# What a nanobody needs to hold maleylacetoacetate isomerase

Let's start with the surface to be covered. It is a patch made mostly of helices, with a few loops at its edge, and its character changes from place to place: one stretch is rich in positive charge, another is greasy, and a third carries negative charge. The target is maleylacetoacetate isomerase from Hypocreales, an enzyme of tyrosine breakdown. The binder is a nanobody, a single antibody domain that reaches its target mainly through three loops, CDR1, CDR2 and CDR3.

Target sequence: MDSADTFHLHTFYSSSCCQRIIIAAQLKSIPLKFSYINLTKDEQRKDDYMRRFNPSGSVPTLVVSSDTRPELIIRQSATVLEYFEERFPTQHPLLPPTDQPMHRALVRDFVNIITNDVQPPTNSRIAKRIRALRGKLDDQIEFVKTVFIDGLGAYEALLVQTGAESQSRGFTVGEEITMADICLIPAVDQALIYKLDLGFVPNIMRIYENLKKMAAFQAADWRRQEDTPEEHRV

Starting binder sequence: QVQLQESGGGLVQAGGSLRLSCAASAAISSFVMVGWYRQAPGKERAAAAAAIPGYPPEAADSVKGRFTISRDNAKNTVYLQMNSLKPEDTAVYYCAAYDATRGNTEYWGQGTQVTVSS

A model of the two together, with the target as the first chain:
């Protein structure tokens, strides 16, 4: 392993995308250095942050520094997960072996339900625009709940189709944590913040209860970050 | 049925501060979202601040940096801290809550008048 590189994450405690990166780094034993970007003060929108790090004005931003290579900046959490897997392929692999393309595709299919269908429309930056259309609180809540119901329902149906119920699996695919689980757990946390009743997705909830108690998921918990407000800490 | 009761309004000079309180008749920890709305004379009711527990509180652009919503679950109370008040902040302020567990119902208080004199 090239220990000369440093990995610096710009993060905010309630970001599900940042949680994905923290979980992966914990599993692979990758040390992260943190900068906490306070979204309540629009620090992600400051000119110097957007120009130097993240033109979308968001978190996460991962900065990879090297003495021997140009600085690498990655802004999409799914890309960070793929980069960690390519860079550290033997340290807790997050995908099935490369000679199993069908299983790798299945893992990525589950991942993309979360990263394409669930998280972007429910991101608070987007969801509050829905509230702004008529100035009604329930517009945001109902929109976000509908997105979660549809997306988590599809994830659940795919779990059933791939045998998760009959096998009582504690993981999305197979018997090990994959990128799919890393994306799923933070999304379930977001649904629970909205107080969505998750009784319709029992296989997801079994996986959630199994994984939430593991050290890597505990370390990334939105209630356990250095920038978590005191009223939310566990 | 949940009842919300606002207090703390009144007359204040520009540049001053007020803290509005909203007492709830049910546990506020069950609310998905709480907010403060205001209605200035001749205008539609508009959101001033809102919070979903677990997320940071938000404020409308016109009051950002000056108004802060908070809650105290032990006291069943939602607050609006209003600093650097301006005459254009004059309005009736309403507490609102959304409760998905009680039939997806929005609850509103009766309102409290805030008047900011120049």
């Amino acid at each position: 392993m090239d220990s000369a590189d440093t990995f610096h994450l710009h993060t905010f405690y309630s970001s599900s995308c940042c949680q994905r990166i923290i979980i992966a780094a914990q599993l692979k034993s990758i040390p992260l250095k943190f900068s906490y970007i306070n979204l309540t003060k629009d620090e992600q929108r400051k000119d110097d942050y957007m120009r130097r790090f993240n033109p979308s004005g968001s978190v996460p931003t991962l900065v990879v520094s090297s003495d021997t290579r140009p600085e690498l900046i990655i802004r999409q959490s799914a890309t960070v997960l793929e980069y960690f897997e390519e860079r550290f392929p033997t340290q807790h692999p997050l995908l099935p072996p490369t000679d199993q393309p069908m299983h790798r595709a299945l893992v990525r299919d589950f991942v993309n339900i979360i990263t394409n269908d669930v998280q972007p429309p429910t991101n608070s930056r987007i969801a509050k625009r829905i509230r702004a259309l008529r100035g009604k609180l329930d517009d945001q809540i109902e929109f976000v709940k509908t997105v979660f119901i549809d997306g988590l329902g599809a994830y659940e149906a795919l779990l059933v189709q791939t045998g998760a119920e009959s096998q009582s699996r504690g993981f999305t695919v197979g018997e090990e944590i994959t990128m799919a689980d890393i994306c799923l757990i933070p999304a379930v946390d977001q649904a629970l913040i909205y107080k969505l009743d998750l009784g319709f997705v029992p296989n997801i909830m079994r996986i959630y209860e199994n994984l939430k108690k593991m050290a890597a998921f505990q370390a990334a918990d939105w209630r356990r970050q250095e920038d978590t407000p005191e009223e939310h800490r566990v | 049925q949940v009842q919300l009761q606002e207090s703390g309004g009144g007359l204040v000079q520009a540049g001053g501060s007020l803290r509005l309180s909203c007492a709830a008749s049910a546990a506020i920890s069950s609310f998905v979202m709480v907010g403060w709305y205001r209605q200035a004379p001749g205008k539609e009711r508009a959101a001033a601040a809102a919070a979903i527990p677990g997320y940071p509180p938000e404020a409308a652009d016109s009051v950002k940096g000056r108004f802060t919503i908070s809650r105290d679950n032990a006291k069943n109370t939602v607050y609006l801290q209003m600093n650097s008040l301006k005459p254009e902040d004059t309005a009736v302020y309403y507490c609102a809550a959304y409760d998905a567990t009680r039939g997806n119902t929005e609850y509103w208080g009766q309102g409290t008048q805030v008047t900011v004199s120049s």

Residues are numbered sequentially along each chain as shown. On the target, Lys128 and Arg131 supply positive charge, Leu137 and Ile141 the greasy ground, and Asp138 and Glu142 negative charge. Phe12, Tyr13 and Ser14 lie in a nearby loop, while Gln190, Ile193 and Tyr194 belong to another helix.

Structures and outcomes alike are computed, not measured: each change in binding reflects how favorably a structure prediction model rates that variant's interface.

## 1. Pro53His + Glu58Asp + Asn104Arg

Q: What is Pro53His + Glu58Asp + Asn104Arg, two replacements in CDR2 and one in CDR3, likely to do to binding?

A: Likely enhance it, and by a large margin over the starting design. The trio becomes the current lead. The starting binder has no pose the model trusts, so its old contacts can't be read. In the new model, the binder's His53 rests against target His232, Asp58 forms salt bridges with Lys128 and Arg131, and Arg104 forms one with Glu142. Opposite charges meeting at two places probably help, but the three arrive together, so none can claim the credit.

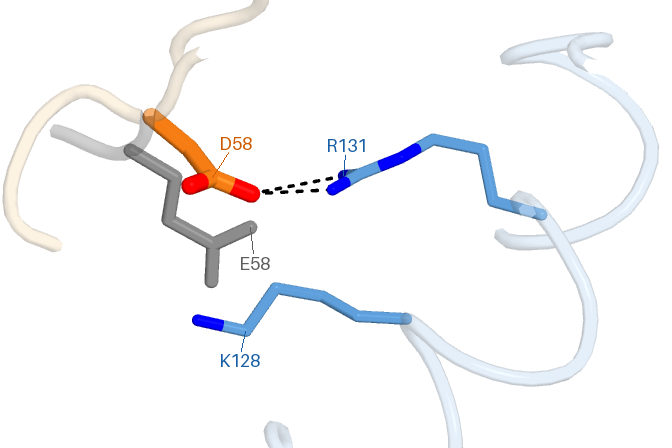
Close-up of Glu58Asp, with the old side chain in gray, the new one in orange, and target residues Lys128 and Arg131 in blue. Each close-up shows one of several predicted models, with close polar atoms joined by dashes; the discussion ignores those that don't recur across predictions.

## 2. Gly54Thr

Q: Is the Gly54Thr variant, changed in CDR2, worse at binding than the current lead?

A: Yes, it is predicted to be plainly worse, so Gly54 stays. In the lead, the backbone of Gly54 hydrogen-bonds to target Tyr13. Thr54 touches more, lying against Tyr13, Trp222 and His232, and its backbone bonds to Ser14 instead. Nearby, Tyr55 gives up Ile193 for Ser124, while His53 picks up Ile193 and Pro56 picks up Leu39. More contacts, then, but a weaker prediction. Perhaps the added side chain nudges the loop out of a better arrangement.

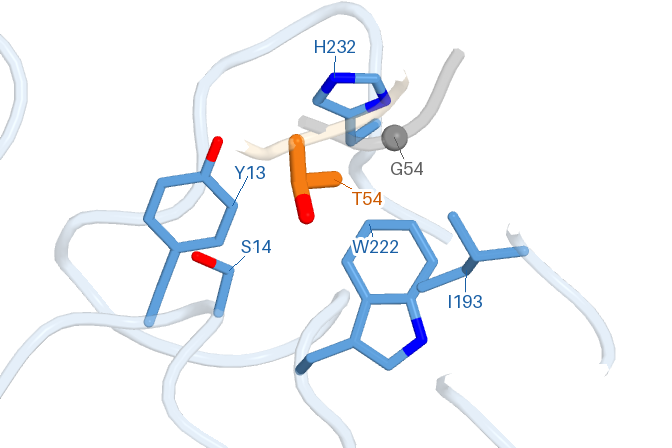
Close-up of Gly54Thr, with target residues Tyr13, Ser14, Ile193, Trp222 and His232.

## 3. Gly35Arg

Q: True or false: Gly35Arg, in CDR1, strengthens binding to the target.

A: False; predicted binding gets far weaker, and the replacement is dropped. Gly35 makes only a slight contact with target Leu137, and with arginine the model no longer finds a pose it trusts. Glycine has no side chain, whereas arginine is long and charged. The likely trouble is bulk and charge arriving where the lead has neither, beside a greasy leucine.

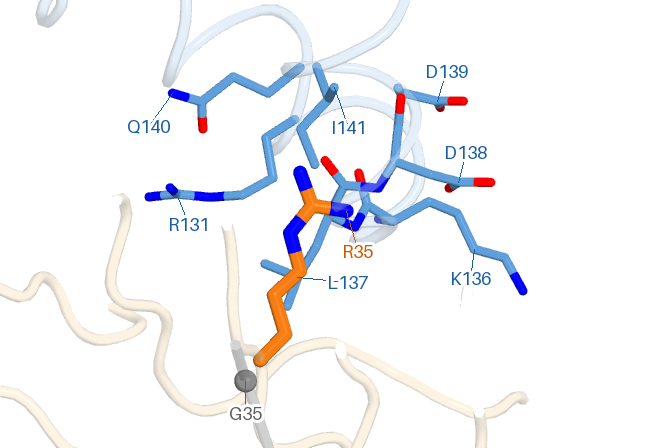
Close-up of Gly35Arg laid onto the earlier design's pose, with target residues including Arg131, Leu137, Asp138 and Ile141.

## 4. Pro56Trp

Q: Choose one label for Pro56Trp, in CDR2: beneficial, detrimental, or neutral.

A: Detrimental, and strongly so by prediction; the lead keeps its proline. Pro56 sits against Phe12, Tyr13 and Thr40 on the target's loops. Put tryptophan there and the modelled complex loses its reliable pose, so no new contacts can be described. Tryptophan is greasy and aromatic, which might sound welcome beside Phe12 and Tyr13, but it is also much larger than proline. Size is the probable problem.

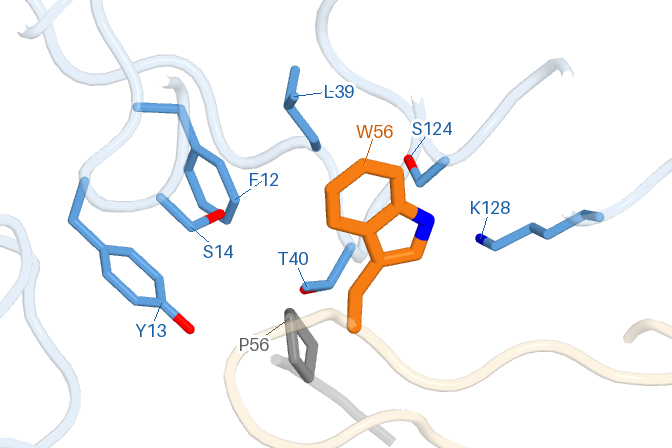
Close-up of Pro56Trp, with target residues including Phe12, Tyr13, Leu39 and Thr40.

## 5. Gly103Val

Q: Does Gly103Val, in CDR3, help or hurt?

A: It hurts, with a large predicted loss, and is not carried forward. Here the contacts offer no explanation: Gly103 has no lasting contact with the target, and the valine variant has no dependable pose to inspect. One possibility lies within the binder itself. Glycine is the most flexible residue, and valine's branched side chain may limit the shapes this loop can take.

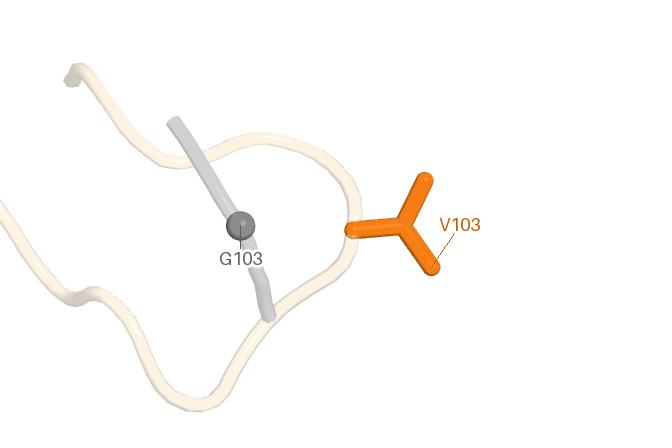
Close-up of Gly103Val laid onto the earlier design's pose, with no target residue close enough to be drawn.

## 6. Tyr55Trp

Q: What is the effect of Tyr55Trp, in CDR2, on binding to the target?

A: Negative; the predicted drop is large, and tyrosine remains in the lead. Tyr55 is a busy residue, nestled among target Ser14, Gln190, Ile193 and Tyr194, with a hydrogen bond to Gln190. The tryptophan variant gives no pose worth trusting. Tryptophan keeps an aromatic face but is bulkier and lacks tyrosine's hydroxyl, so either the fit or the polar contact may suffer.

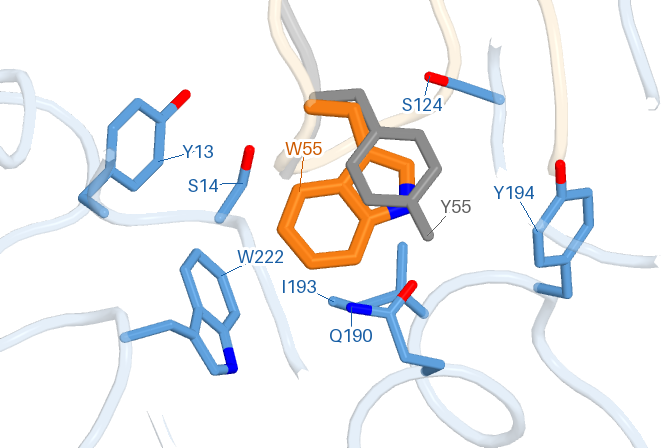
Close-up of Tyr55Trp, with target residues including Ser14, Gln190, Ile193 and Tyr194.

## 7. Met33Ile + Ile52Phe + Tyr55Gly

Q: What is Met33Ile + Ile52Phe + Tyr55Gly, one replacement in CDR1 and two in CDR2, likely to do to binding?

A: Likely diminish it, and badly; all three are set aside. In the lead, Met33 lies against target Leu137, Gln140 and Ile141, Ile52 against Tyr194, and Tyr55 holds the place just described. The triple variant yields no credible pose. Glycine strips away the whole tyrosine side chain, which could well be costly, but this round cannot separate that loss from the other two changes.

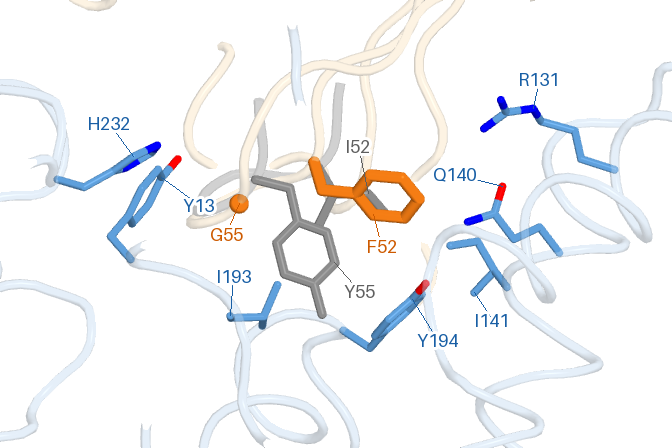
Close-up of Tyr55Gly and Ile52Phe, with target residues including Tyr13, Ile141, Ile193 and Tyr194.

## 8. Tyr98Trp

Q: Is the Tyr98Trp variant, changed in CDR3, worse at binding than the current lead?

A: Yes, far worse by prediction, so Tyr98 is kept. This tyrosine leans on Asp138 and Ile141, one acidic and one greasy target residue. With tryptophan, the model offers no convincing placement of the binder. Since the aromatic character is retained, the larger ring system is the likelier culprit: the space here may suit one ring and not two.

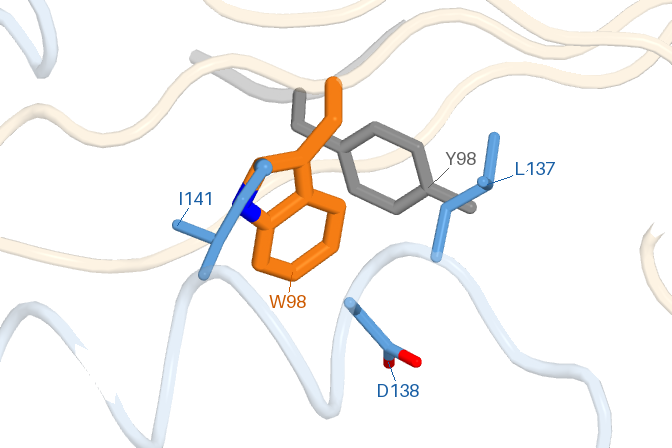
Close-up of Tyr98Trp, with target residues Leu137, Asp138 and Ile141.

## 9. Glu106Ser

Q: True or false: Glu106Ser, in CDR3, strengthens binding to the target.

A: True, binding is predicted to improve, a plain gain rather than a large one. Ser106 joins the three earlier replacements in the new current lead. Glu106 holds its negative charge close to the target's Asp138, also negative. Ser106 makes no lasting contact at all. The gain therefore probably comes from removing a repulsion, not from adding an attraction.

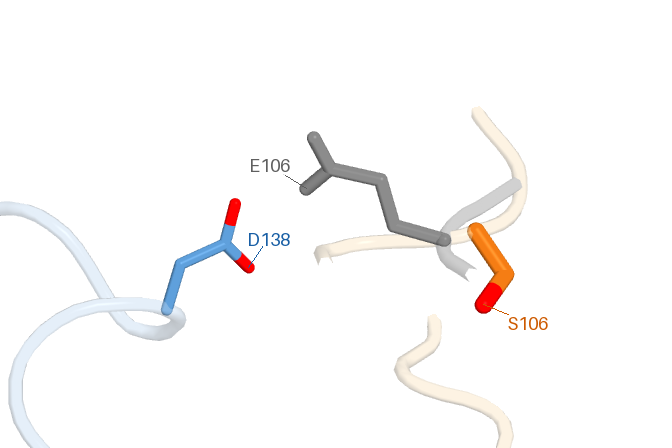
Close-up of Glu106Ser, with target residue Asp138.

## 10. Tyr98Lys

Q: Choose one label for Tyr98Lys, in CDR3: beneficial, detrimental, or neutral.

A: Detrimental, with a large predicted loss; the lead is unchanged. In this lead, Tyr98 still rests on Asp138 and Ile141 and also hydrogen-bonds to Glu142. Lysine's positive charge might seem ideal beside two acidic residues, yet the variant has no pose the model stands behind. Lysine has no aromatic ring, and charge apparently does not make up for that.

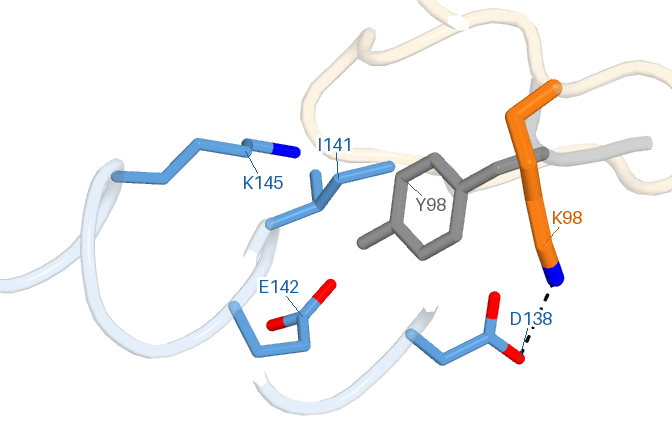
Close-up of Tyr98Lys, with target residues Asp138, Ile141, Glu142 and Lys145.

## 11. Gly54Met + Tyr98Leu + Thr105Glu

Q: Does Gly54Met + Tyr98Leu + Thr105Glu, one replacement in CDR2 and two in CDR3, help or hurt?

A: It hurts, again by a wide predicted margin, and none of the three is adopted. This time the new contacts can be read. Met54 lies against Ile193 and Trp222, but the backbone bond to Tyr13 is gone. Leu98 touches Leu137, Asp138 and Ile141 without the bond to Glu142. Thr105 hydrogen-bonds to Asp138; Glu105 instead bonds to the backbone of Leu137 and brings a negative charge near Asp138. That repulsion may contribute, but the shares cannot be divided.

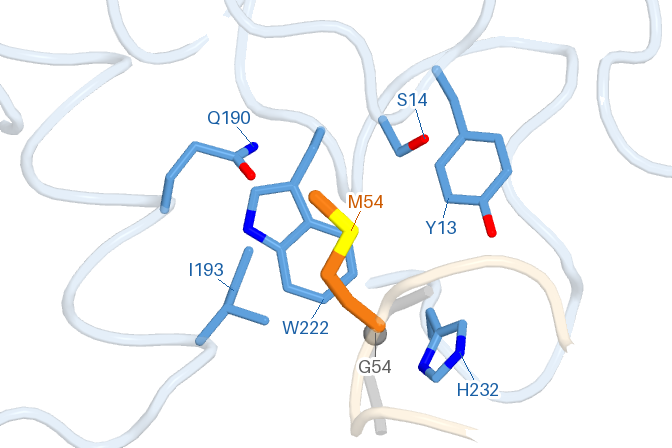
Close-up of Gly54Met, with target residues including Tyr13, Ser14, Ile193 and Trp222.

## 12. Asp58Lys

Q: What is the effect of Asp58Lys, in CDR2, on binding to the target?

A: Negative, and heavily so in the prediction; Asp58 stays. The aspartate sits against target Lys128 and forms a salt bridge with Arg131. Lysine reverses the charge, and the model loses confidence in any pose. The inference is simple: a positive side chain facing two positive residues would replace attraction with repulsion.

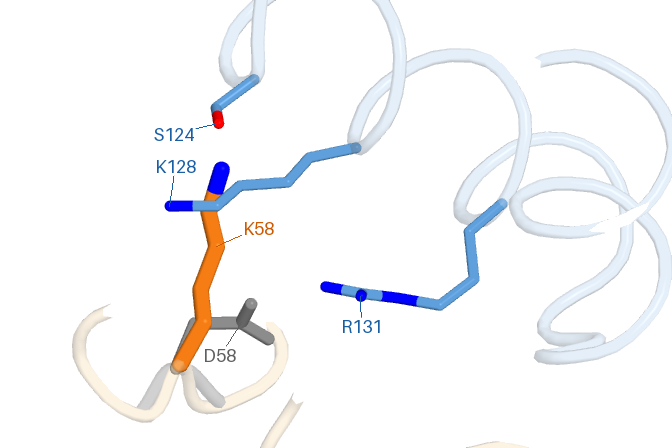
Close-up of Asp58Lys laid onto the earlier design's pose, with target residues Ser124, Lys128 and Arg131.

## 13. Tyr55His

Q: What is Tyr55His, in CDR2, likely to do to binding?

A: Likely diminish it, by a lot; the current lead stands. Tyr55 has the same neighbors as before, Ser14, Gln190, Ile193 and Tyr194, and the same bond to Gln190. Histidine is aromatic and can hydrogen-bond, yet no reliable pose results. Its ring is smaller and more polar than tyrosine's, so it probably fills this partly greasy site less well.

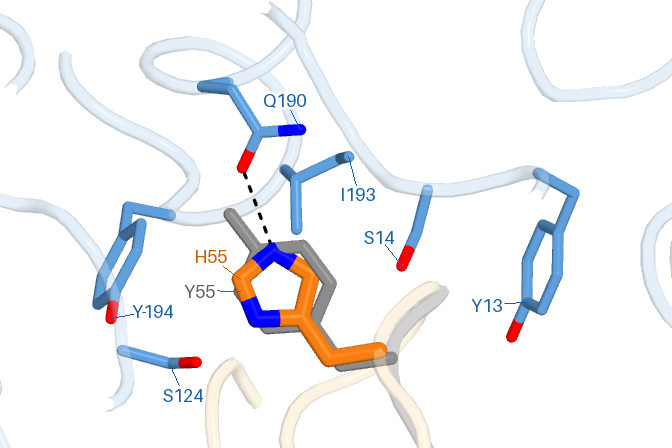
Close-up of Tyr55His, with target residues including Ser14, Gln190, Ile193 and Tyr194.

## 14. Phe31Lys

Q: Is the Phe31Lys variant, changed in CDR1, worse at binding than the current lead?

A: Yes, much worse as modelled, and phenylalanine is retained. Phe31 has only a glancing contact with the target's Lys195, and the lysine variant has no trustworthy pose. Two positive charges near each other may repel, but so slight a contact hardly accounts for so large a loss. Much of this result remains unexplained.

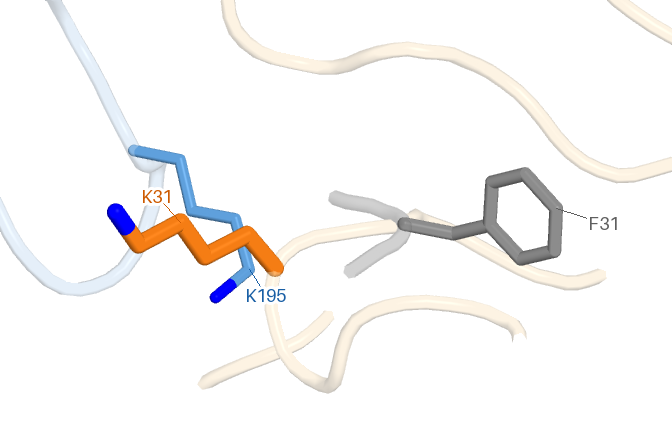
Close-up of Phe31Lys laid onto the earlier design's pose, with target residue Lys195.

## 15. Tyr98Gln

Q: True or false: Tyr98Gln, in CDR3, strengthens binding to the target.

A: False; binding is predicted to get far weaker, and the replacement goes no further. Tyr98 offers a ring against Asp138 and Ile141 plus a hydrogen bond to Glu142. Glutamine could still hydrogen-bond, but it is not aromatic, and the model finds no firm pose for it. As with lysine, the missing ring is the likely reason.

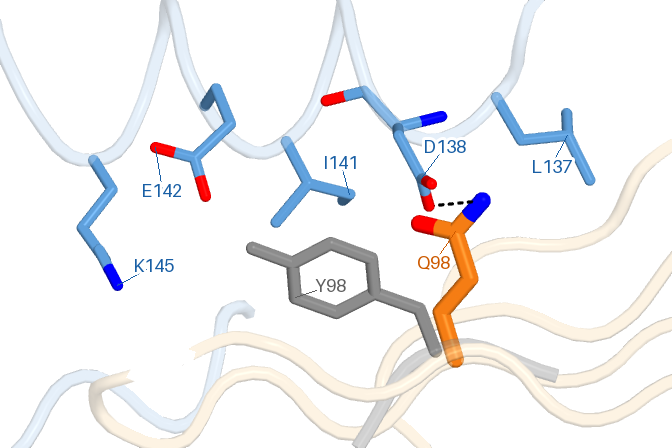
Close-up of Tyr98Gln, with target residues including Asp138, Ile141 and Glu142.

## 16. Tyr98Phe

Q: Choose one label for Tyr98Phe, in CDR3: beneficial, detrimental, or neutral.

A: Neutral; predicted binding is about the same, and the lead keeps tyrosine. Phe98 stays against Asp138 and Ile141 and adds Leu137, which the binder's Ala50 now touches too. What disappears is the hydrogen bond to Glu142. Phenylalanine is tyrosine without the hydroxyl, so the ring seems to matter more here than that bond, whose loss the extra greasy contact may offset.

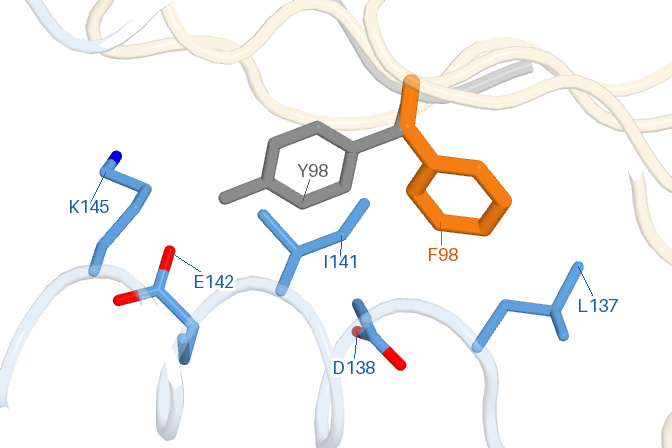
Close-up of Tyr98Phe, with target residues including Leu137, Asp138, Ile141 and Glu142.

## 17. Met33Ala

Q: Does Met33Ala, in CDR1, help or hurt?

A: It helps, with a large predicted gain, and Ala33 enters the current lead. Met33 sits against target Leu137 and Ile141; Ala33 only grazes them. Around it, Ala50 gains Leu137 while Ala47 loses it, Pro56 now meets Tyr13, and Lys64 comes near Lys128, a like charge. These mixed changes do not fully explain the size of the gain. The smaller side chain may simply allow a better overall fit.

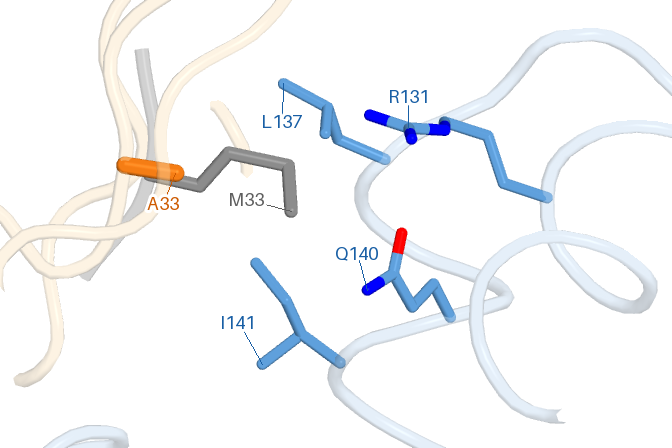
Close-up of Met33Ala, with target residues Arg131, Leu137, Gln140 and Ile141.

## The final design

The last lead is the overall best, predicted to bind far better than the start. It carries Met33Ala, Pro53His, Glu58Asp, Asn104Arg and Glu106Ser, and its modelled pose is a confident one. Whether it binds in reality is unknown.

Final binder sequence: QVQLQESGGGLVQAGGSLRLSCAASAAISSFVAVGWYRQAPGKERAAAAAAIHGYPPDAADSVKGRFTISRDNAKNTVYLQMNSLKPEDTAVYYCAAYDATRGRTSYWGQGTQVTVSS

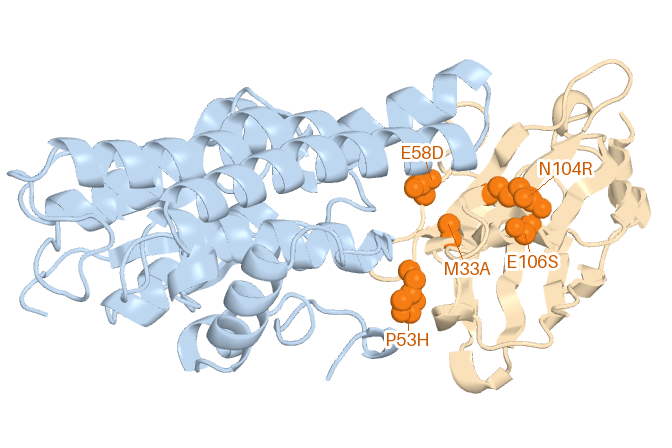
The whole final complex, with the target in pale blue, the binder in pale orange, and the side chains that differ from the start as orange spheres.

## What this target wants from a binder

The predictions favor an aromatic ring of the right size at binder position 98, over Asp138 and Ile141. Tyrosine and phenylalanine serve about equally, while tryptophan, lysine and glutamine each cost a great deal. Position 55 favors tyrosine itself, among Ser14, Gln190, Ile193 and Tyr194; neither tryptophan nor histidine replaces it.

Charge should oppose charge. A negative residue at 58 suits Lys128 and Arg131, and lysine there is strongly disfavored. Near Asp138, avoid adding negative charge: serine is preferred to glutamate at 106, and Thr105 hydrogen-bonds to that aspartate in the final model. Glutamate at 105 was tried only alongside other changes, so its own cost is uncertain.

Small residues matter too. Alanine is favored over methionine at 33, glycine over threonine at 54, and proline over tryptophan at 56. Glycine is also favored at 35 and 103, though each was tested against just one alternative, and the contacts say little about 103. Phe31 is best left alone, at least in place of lysine.

Finally, His53, Asp58 and Arg104 arrived together, so their separate worth is unknown; in the final model, only Asp58 still shows a steady contact. The broad lesson is to match charge, keep the two key rings, and not assume that a larger side chain or a longer list of contacts means stronger predicted binding.